# Designing a minibinder against a TAZ-type domain-containing protein

The target is a TAZ-type domain-containing protein from Agaricomycetidae, possibly a single domain of it.

Target sequence: MCQQMAEGTRWTKCMHFQRHLVVAIVDCSLKTCSRSLQHPKGCRDPGCIQNFGEEIQKDVDSVDEYCFACRAAQDRARRNTSS

Starting binder: SRIYFLRYDREEVRAVVFYFARRAGLSSEEAEEIFEKVLEKLPDEDGLYSSEDVHEAIREFIREFRRERQ

Folding the sequences together gives this model.
């Protein structure tokens, strides 16, 4: 199946990937994959592959911090423990 | 396998510019300035922009701003 290539930031303290944009498609070249350019136009066969495979992640930025979601969770946990 | 590249509209370019500008410590006003410079520098093909061209332009303009602040 086709794969999406995404560029993003790797937050190296938590190793989370923050996607900025999907920048490319790796085309599997299968006529039975609806995401492929080789798929017949106008095909409505529900048996054709509809999903992308595993995302290919390209780190265009690397930051040695926790991502925003992890920082928010840490802040919530801190408030709940009444320091 | 073949790779084909997607292209950004202006709103997607703006979002990426603002993300990197804020990470570099720039203000919203400075981010807007960089966004305008990026759009002015890059070829406009039916309102769409190449990902590689956008990221290259962002890196150069942010590098310029950071040098002036140091």
């Amino acid at each position: 199946m086709c794969q999406q290539m995404a560029e993003g930031t790797r937050w190296t303290k938590c190793m989370h990937f923050q996607r900025h944009l999907v920048v490319a498609i790796v085309d599997c070249s299968l006529k039975t994959c609806s995401r492929s350019l080789q798929h017949p136009k106008g095909c409505r066969d529900p048996g054709c592959i509809q999903n992308f495979g595993e995302e290919i992640q390209k780190d265009v930025d690397s930051v040695d911090e926790y991502c925003f979601a992890c920082r928010a969770a840490q802040d919530r946990a801190r408030r709940n423990t009444s320091s | 396998s073949r790779i084909y590249f997607l292209r950004y509209d202006r709103e997607e370019v703006r979002a990426v510019v603002f993300y990197f500008a804020r990470r570099a410590g720039l203000s919203s006003e400075e981010a807007e300035e960089i966004f305008e410079k990026v759009l002015e520098k890059l070829p406009d093909e039916d309102g769409l922009y190449s990902s590689e061209d956008v990221h290259e332009a962002i890196r150069e303009f942010i590098r310029e701003f950071r040098r002036e602040r140091q």

All structures and binding outcomes here are computer predictions, not measurements.

## Trial 1

In the binder's first helix, Tyr19 hydrogen-bonds to target Thr9, and both Tyr19 and Phe20 rest against target His20. What does p.Tyr19Phe/p.Phe20Leu do?

Prediction: Affinity is expected to stay about level, so the starting design stands. Both replacements still touch target His20, and Phe19 also meets target Gln18. New hydrogen bonds elsewhere may offset the one lost with the hydroxyl.

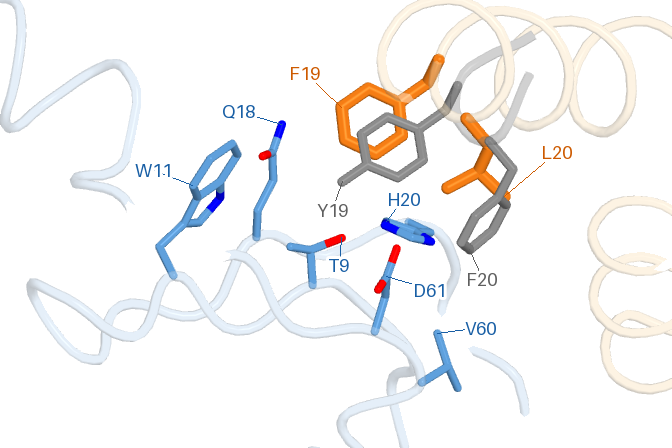
The p.Tyr19Phe/p.Phe20Leu site near target Thr9, Gln18 and His20, with old side chains gray, new ones orange and target residues blue. Each close-up shows one of several predicted models, with close polar atoms joined by dashes; only those that persist from model to model count as bonds in the text.

## Trial 2

Can flexible methionine, in p.Phe20Met, take over the ring's contact with target His20?

Prediction: The predicted effect is negative, and the change is dropped. No reliable binding arrangement emerges; in this setting, methionine may support the contact less well.

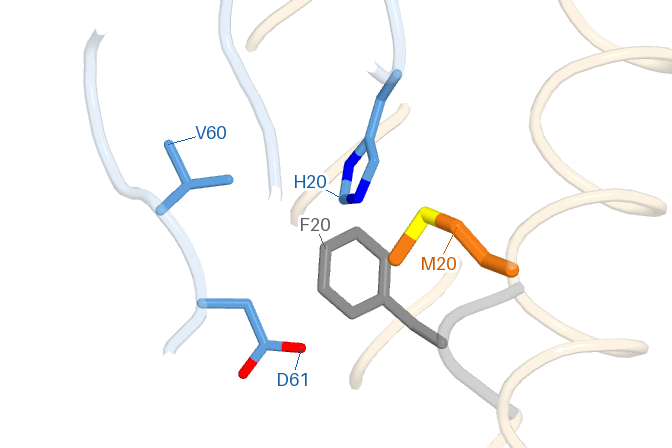
p.Phe20Met beside target His20, Val60 and Asp61.

## Trial 3

Binder Leu6, on the first strand, lies against target Val22, Val23 and Ile25 and pairs backbones with Val23. How does p.Leu6Lys fare?

Prediction: It is predicted to diminish binding and is discarded. The placement is uncertain, but burying a charge among these hydrophobic residues is probably costly.

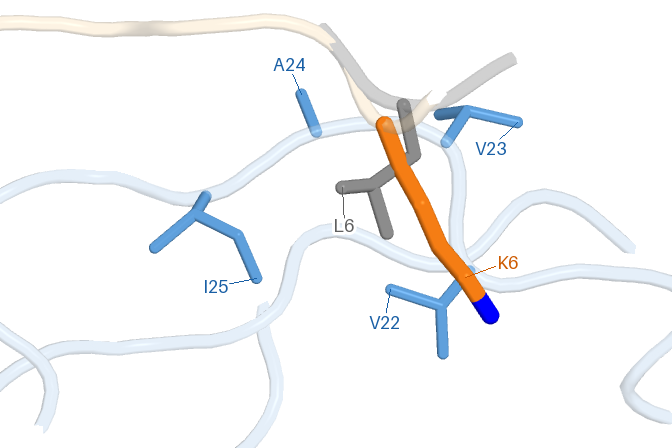
p.Leu6Lys facing target Val22 through Ile25.

## Trial 4

On the same strand, Tyr4 pairs backbones with target Ile25 and touches Ile25, Asp27 and Leu37. What follows from p.Tyr4Val?

Prediction: Predicted binding hardly moves, and Tyr4 stays. The ring may be dispensable, though the variant's position is too uncertain to show why.

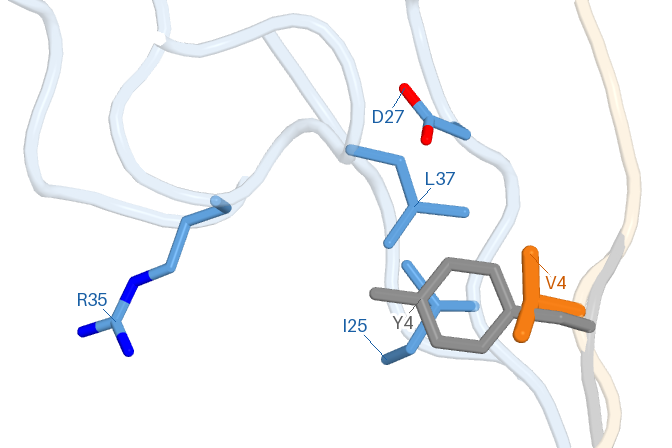
p.Tyr4Val near target Ile25, Asp27 and Leu37.

## Trial 5

Leu6 covers the target's hydrophobic strand, while helical Arg23 forms a salt bridge with target Asp61 and touches Val63. What about p.Leu6Ile/p.Arg23Glu?

Prediction: The pair is expected to reduce affinity and is set aside. With no dependable structure, either repulsion from target Asp61 or an awkward fit of branched isoleucine could be responsible.

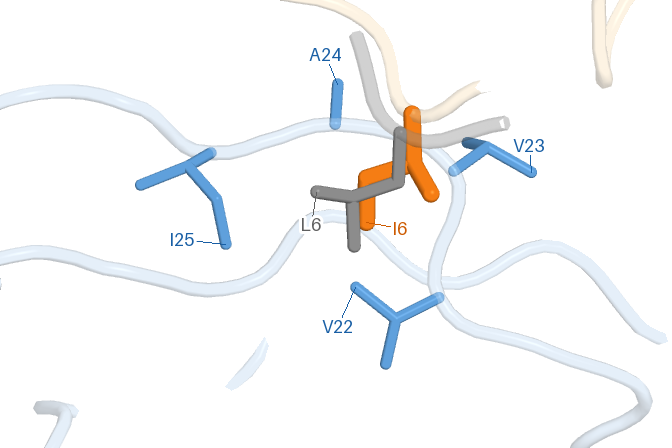
p.Leu6Ile alongside target Val22 through Ile25.

## Trial 6

Val16, in the first helix, touches target Leu21; Ser51, in the third, touches target Val23. How do the rings of p.Val16Phe/p.Ser51Tyr affect binding?

Prediction: The predicted effect is neutral, and neither is kept. Phe16 still meets target Leu21, while Tyr51 reaches target Leu21 and Val23 and hydrogen-bonds to Glu7. Extra contacts need not bring an advantage.

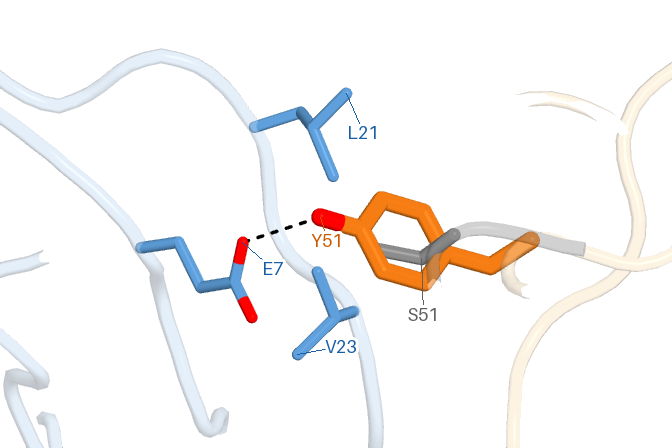
p.Ser51Tyr with target Glu7, Leu21 and Val23.

## Trial 7

What happens when p.Phe20Arg puts a positive charge in place of the ring on target His20?

Prediction: Binding is predicted to diminish, so Phe20 remains. The complex is poorly defined, but this spot may prefer a nonpolar side chain.

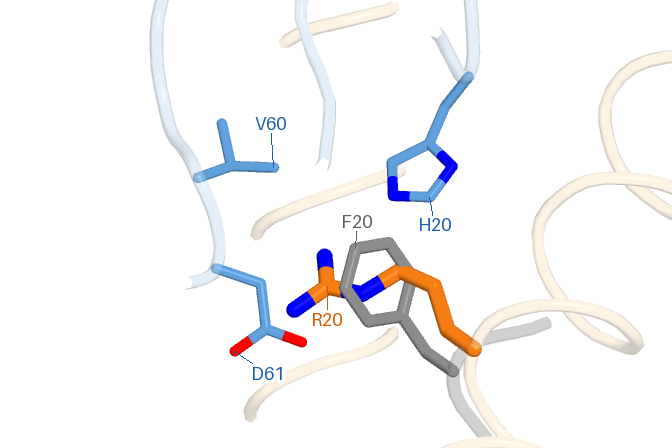
p.Phe20Arg near target His20, Val60 and Asp61.

## Trial 8

Strand residue Phe5 lies on target Ala24, and Ser51 on target Val23. Where does p.Phe5Gly/p.Ser51Val lead?

Prediction: The predicted effect is negative, and both are dropped. No trustworthy arrangement appears. Glycine removes packing and may loosen the strand, although valine could share the blame.

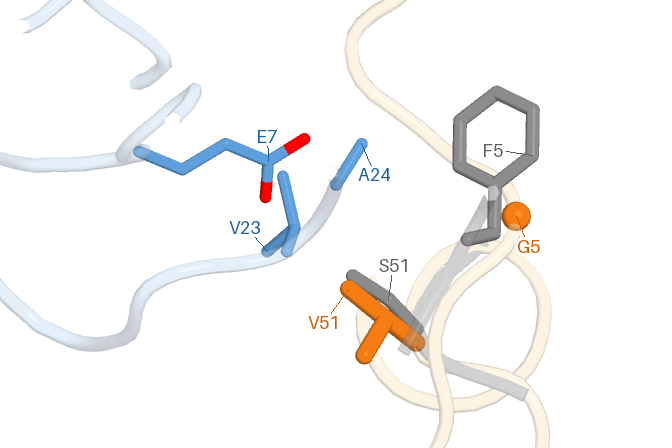
p.Phe5Gly/p.Ser51Val overlaid on the earlier complex, by target Glu7, Val23 and Ala24.

## Trial 9

Strand residue Arg2 pairs backbones with target Asp27, and Arg23 bridges to target Asp61. What comes of replacing both, in p.Arg2His/p.Arg23Ile?

Prediction: This is expected to enhance affinity and becomes the best design so far. His2 keeps the backbone bond, while Ile23 settles against target Gln18 and Phe68. The binder shifts, and its Tyr8, Tyr19 and Ser51 gain hydrogen bonds. Nonpolar packing may outweigh the lost salt bridge, but neither change is tested alone.

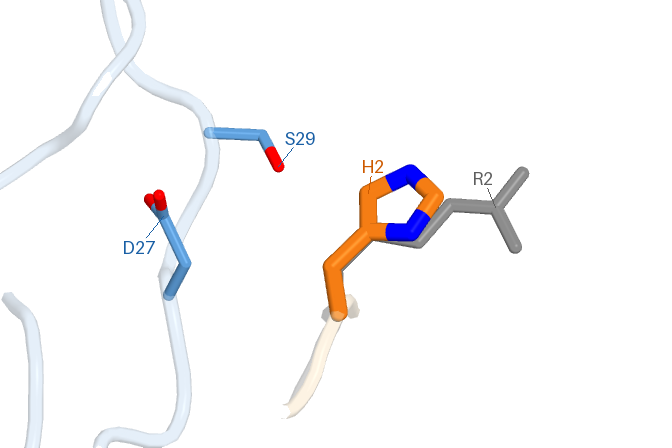
p.Arg2His beside target Asp27 and Ser29.

## Trial 10

Binder Phe5 and Phe20 contact target Ala24 and His20, respectively. How does p.Phe5Leu/p.Phe20His compare?

Prediction: It is predicted to diminish binding sharply and is not retained. The binder has no convincing placement. A smaller residue at 5, a more polar one at 20, or both may weaken the packing.

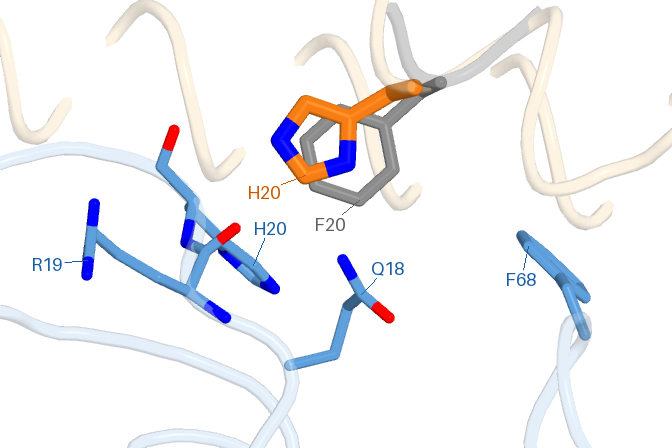
p.Phe20His overlaid on the earlier complex, near target Gln18, His20 and Phe68.

## Trial 11

In the third helix, His55 hydrogen-bonds to target His20 and touches Glu7, Leu21 and Val60; binder Ile58 has no consistent target contact. What does p.His55Tyr/p.Ile58Glu bring?

Prediction: Affinity is expected to fall, and the pair is dropped. The structure is uncertain: tyrosine might crowd an enclosed site, or glutamate might unsettle the binder's fold.

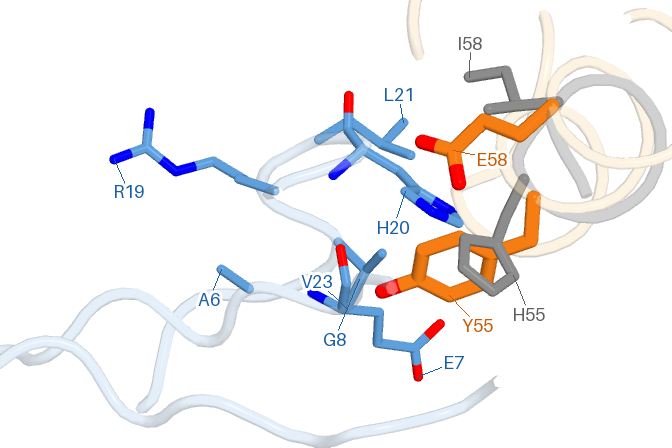
p.His55Tyr/p.Ile58Glu overlaid on the earlier complex, around target Glu7, His20 and Leu21.

## Trial 12

Phe5 covers target Ala24, and Ile23 meets target Gln18 and Phe68. What if p.Phe5Leu/p.Ile23Phe shrinks one and enlarges the other?

Prediction: The predicted effect is negative, so both stay as they were. No reliable complex emerges. Every variant lacking Phe5 fares poorly, suggesting its ring matters, but each carries a second change.

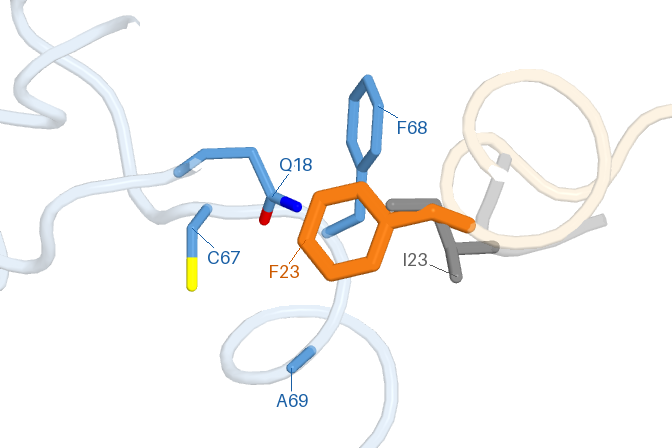
p.Ile23Phe overlaid on the earlier complex, near target Gln18 and Phe68.

## Trial 13

The binder now carries His2 and Ile23, with Phe20 against target His20. What does p.Phe20Met do here?

Prediction: It is predicted to boost binding greatly and is carried forward. Met20 keeps the same partner, and binder Glu52 comes close to the like-charged target Glu7, so the contacts do not explain the gain. The same change is unfavorable in trial 2; the shifted binder may better suit a flexible side chain.

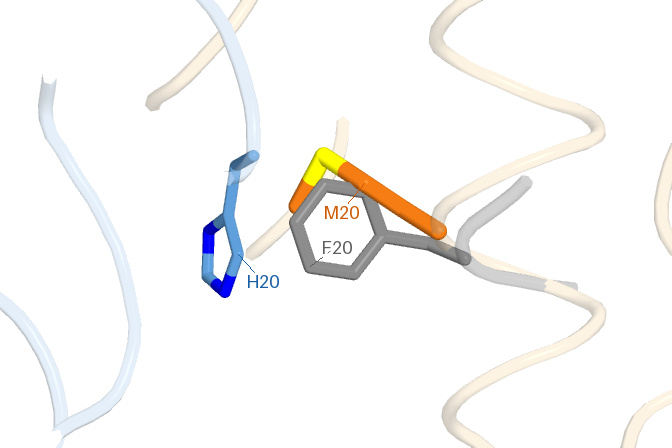
p.Phe20Met at target His20, with the previous binder overlaid on the new complex.

## Trial 14

His2 pairs backbones with target Asp27, and Ile23 now leans on target Gln18. Does p.His2Phe/p.Ile23Val make a difference?

Prediction: Little change in affinity is expected, and neither is adopted. Phe2 retains the backbone bond and touches target Asp27 and Leu37, while Val23 meets target Trp11 and Phe68. Both positions appear to allow some variety.

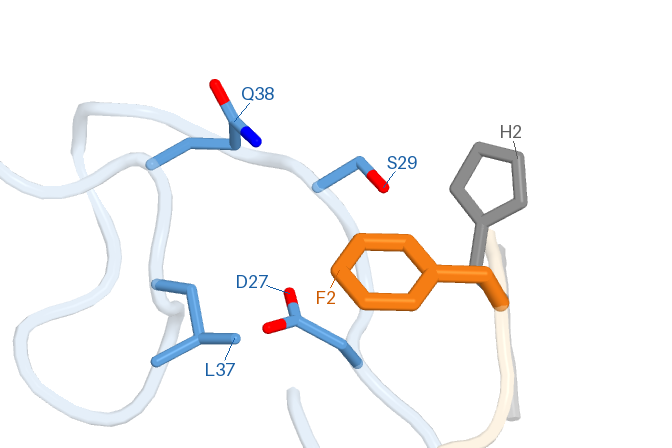
p.His2Phe near target Asp27, Ser29 and Leu37.

## Trial 15

Tyr4 lies across target Ile25, Asp27 and Leu37, while Ser51 touches target Val23 and hydrogen-bonds to its backbone. What is the effect of p.Tyr4Arg/p.Ser51Ala?

Prediction: The predicted effect is positive, giving a new best design so far. Arg4 preserves the strand pairing and the packing on target Ile25 and Leu37, and adds a salt bridge to Asp27. Ala51 loses the hydrogen bond but still touches target Val23. Arginine's long stem and charged tip seem suited to this mixed surface, though alanine may contribute too.

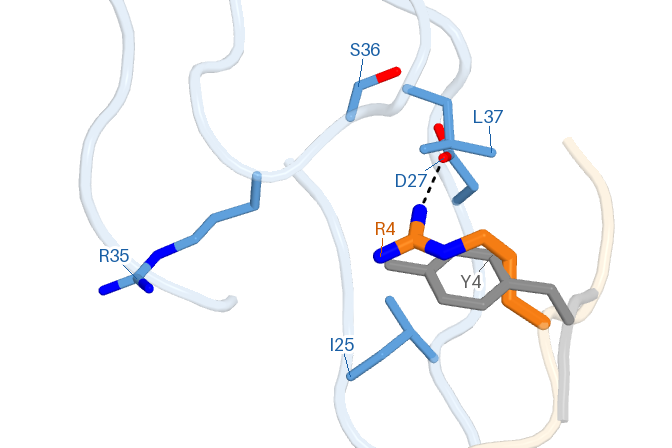
p.Tyr4Arg with target Ile25, Asp27 and Leu37.

## Trial 16

Glu52, in the third helix, touches target Val23 and sits near the negative target Glu7. What does reversing its charge with p.Glu52Arg do?

Prediction: This is expected to reduce affinity severely, so Glu52 stays. No credible arrangement is found. Simple charge matching would suggest the opposite, and the contacts leave the result unexplained.

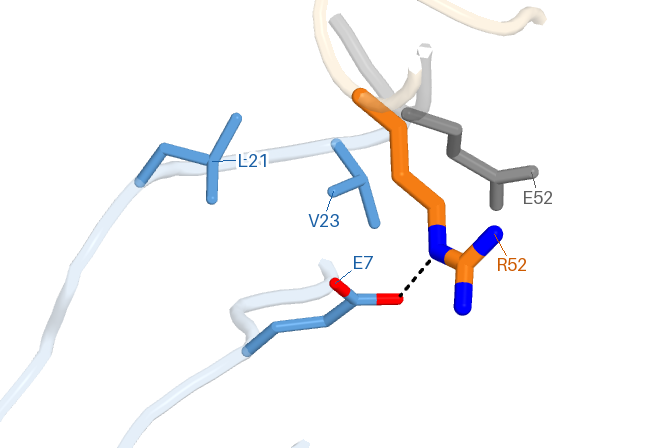
p.Glu52Arg near target Glu7, Leu21 and Val23.

## Trial 17

Tyr19 now hydrogen-bonds to target Gln18 and the backbone of target Arg19. How does p.Tyr19Leu fare?

Prediction: Binding is predicted to get a boost, and the change is kept. Leu19 gives up both bonds and nestles against target His20. Binder Arg22 reaches target Phe68, Ile23 gains target Thr9 and Trp11, and Glu52 no longer crowds target Glu7. The smaller residue may let the helix seat better.

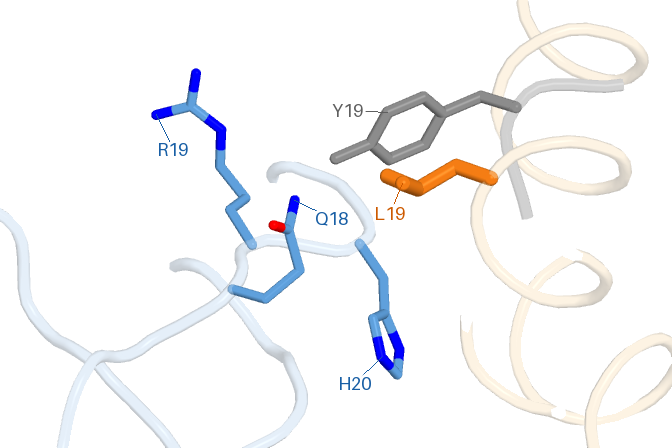
p.Tyr19Leu beside target Gln18, Arg19 and His20.

## Trial 18

Ser1, at the binder's tip, only grazes target Val26 through Ser29. What does p.Ser1Tyr offer?

Prediction: The predicted effect is neutral, and Ser1 remains. Tyr1 rests on target Val26, but binder Ile3 loses target Met5, perhaps an even exchange.

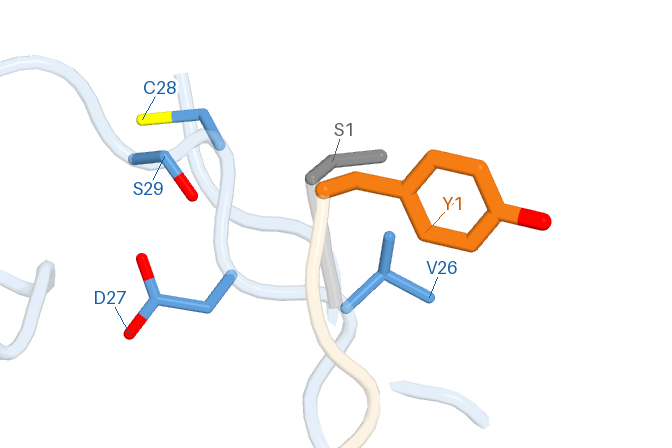
p.Ser1Tyr near target Val26 through Ser29.

## What this target wants from a binder

The best design overall comes from trial 17 and carries p.Arg2His/p.Tyr4Arg/p.Tyr19Leu/p.Phe20Met/p.Arg23Ile/p.Ser51Ala. It is predicted to bind far better than the starting design, with a confidently modelled interface.

Final binder: SHIRFLRYDREEVRAVVFLMARIAGLSSEEAEEIFEKVLEKLPDEDGLYSAEDVHEAIREFIREFRRERQ

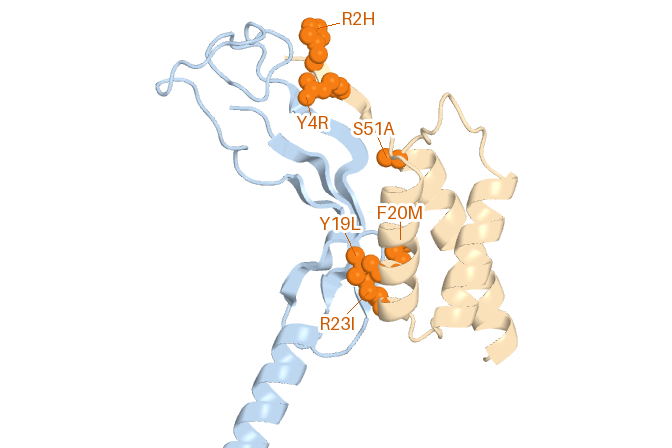
The final complex, with the target pale blue, the binder pale orange and side chains that differ from the start as orange spheres.

The predictions favor a binder strand whose positions 2, 4 and 6 pair backbones with target Asp27, Ile25 and Val23. They favor Leu6 on the hydrophobic patch, Phe5 over target Ala24, and Arg4 reaching target Asp27.

In the first helix, they favor nonaromatic hydrophobic side chains in combination: Leu19 and Met20 on target His20, and Ile23 against target Thr9, Trp11 and Gln18. Methionine is favored only after the changes at 2 and 23. In the third helix, the favored design has small Ala51 on target Val23 and keeps His55 hydrogen-bonded to target Glu7 and His20.

The predictions argue against lysine at 6, arginine at 20 or 52 and, less certainly, replacing Phe5 or His55. Added bulk at 1, 2, 16 or 51 brings no predicted gain in the variants tried.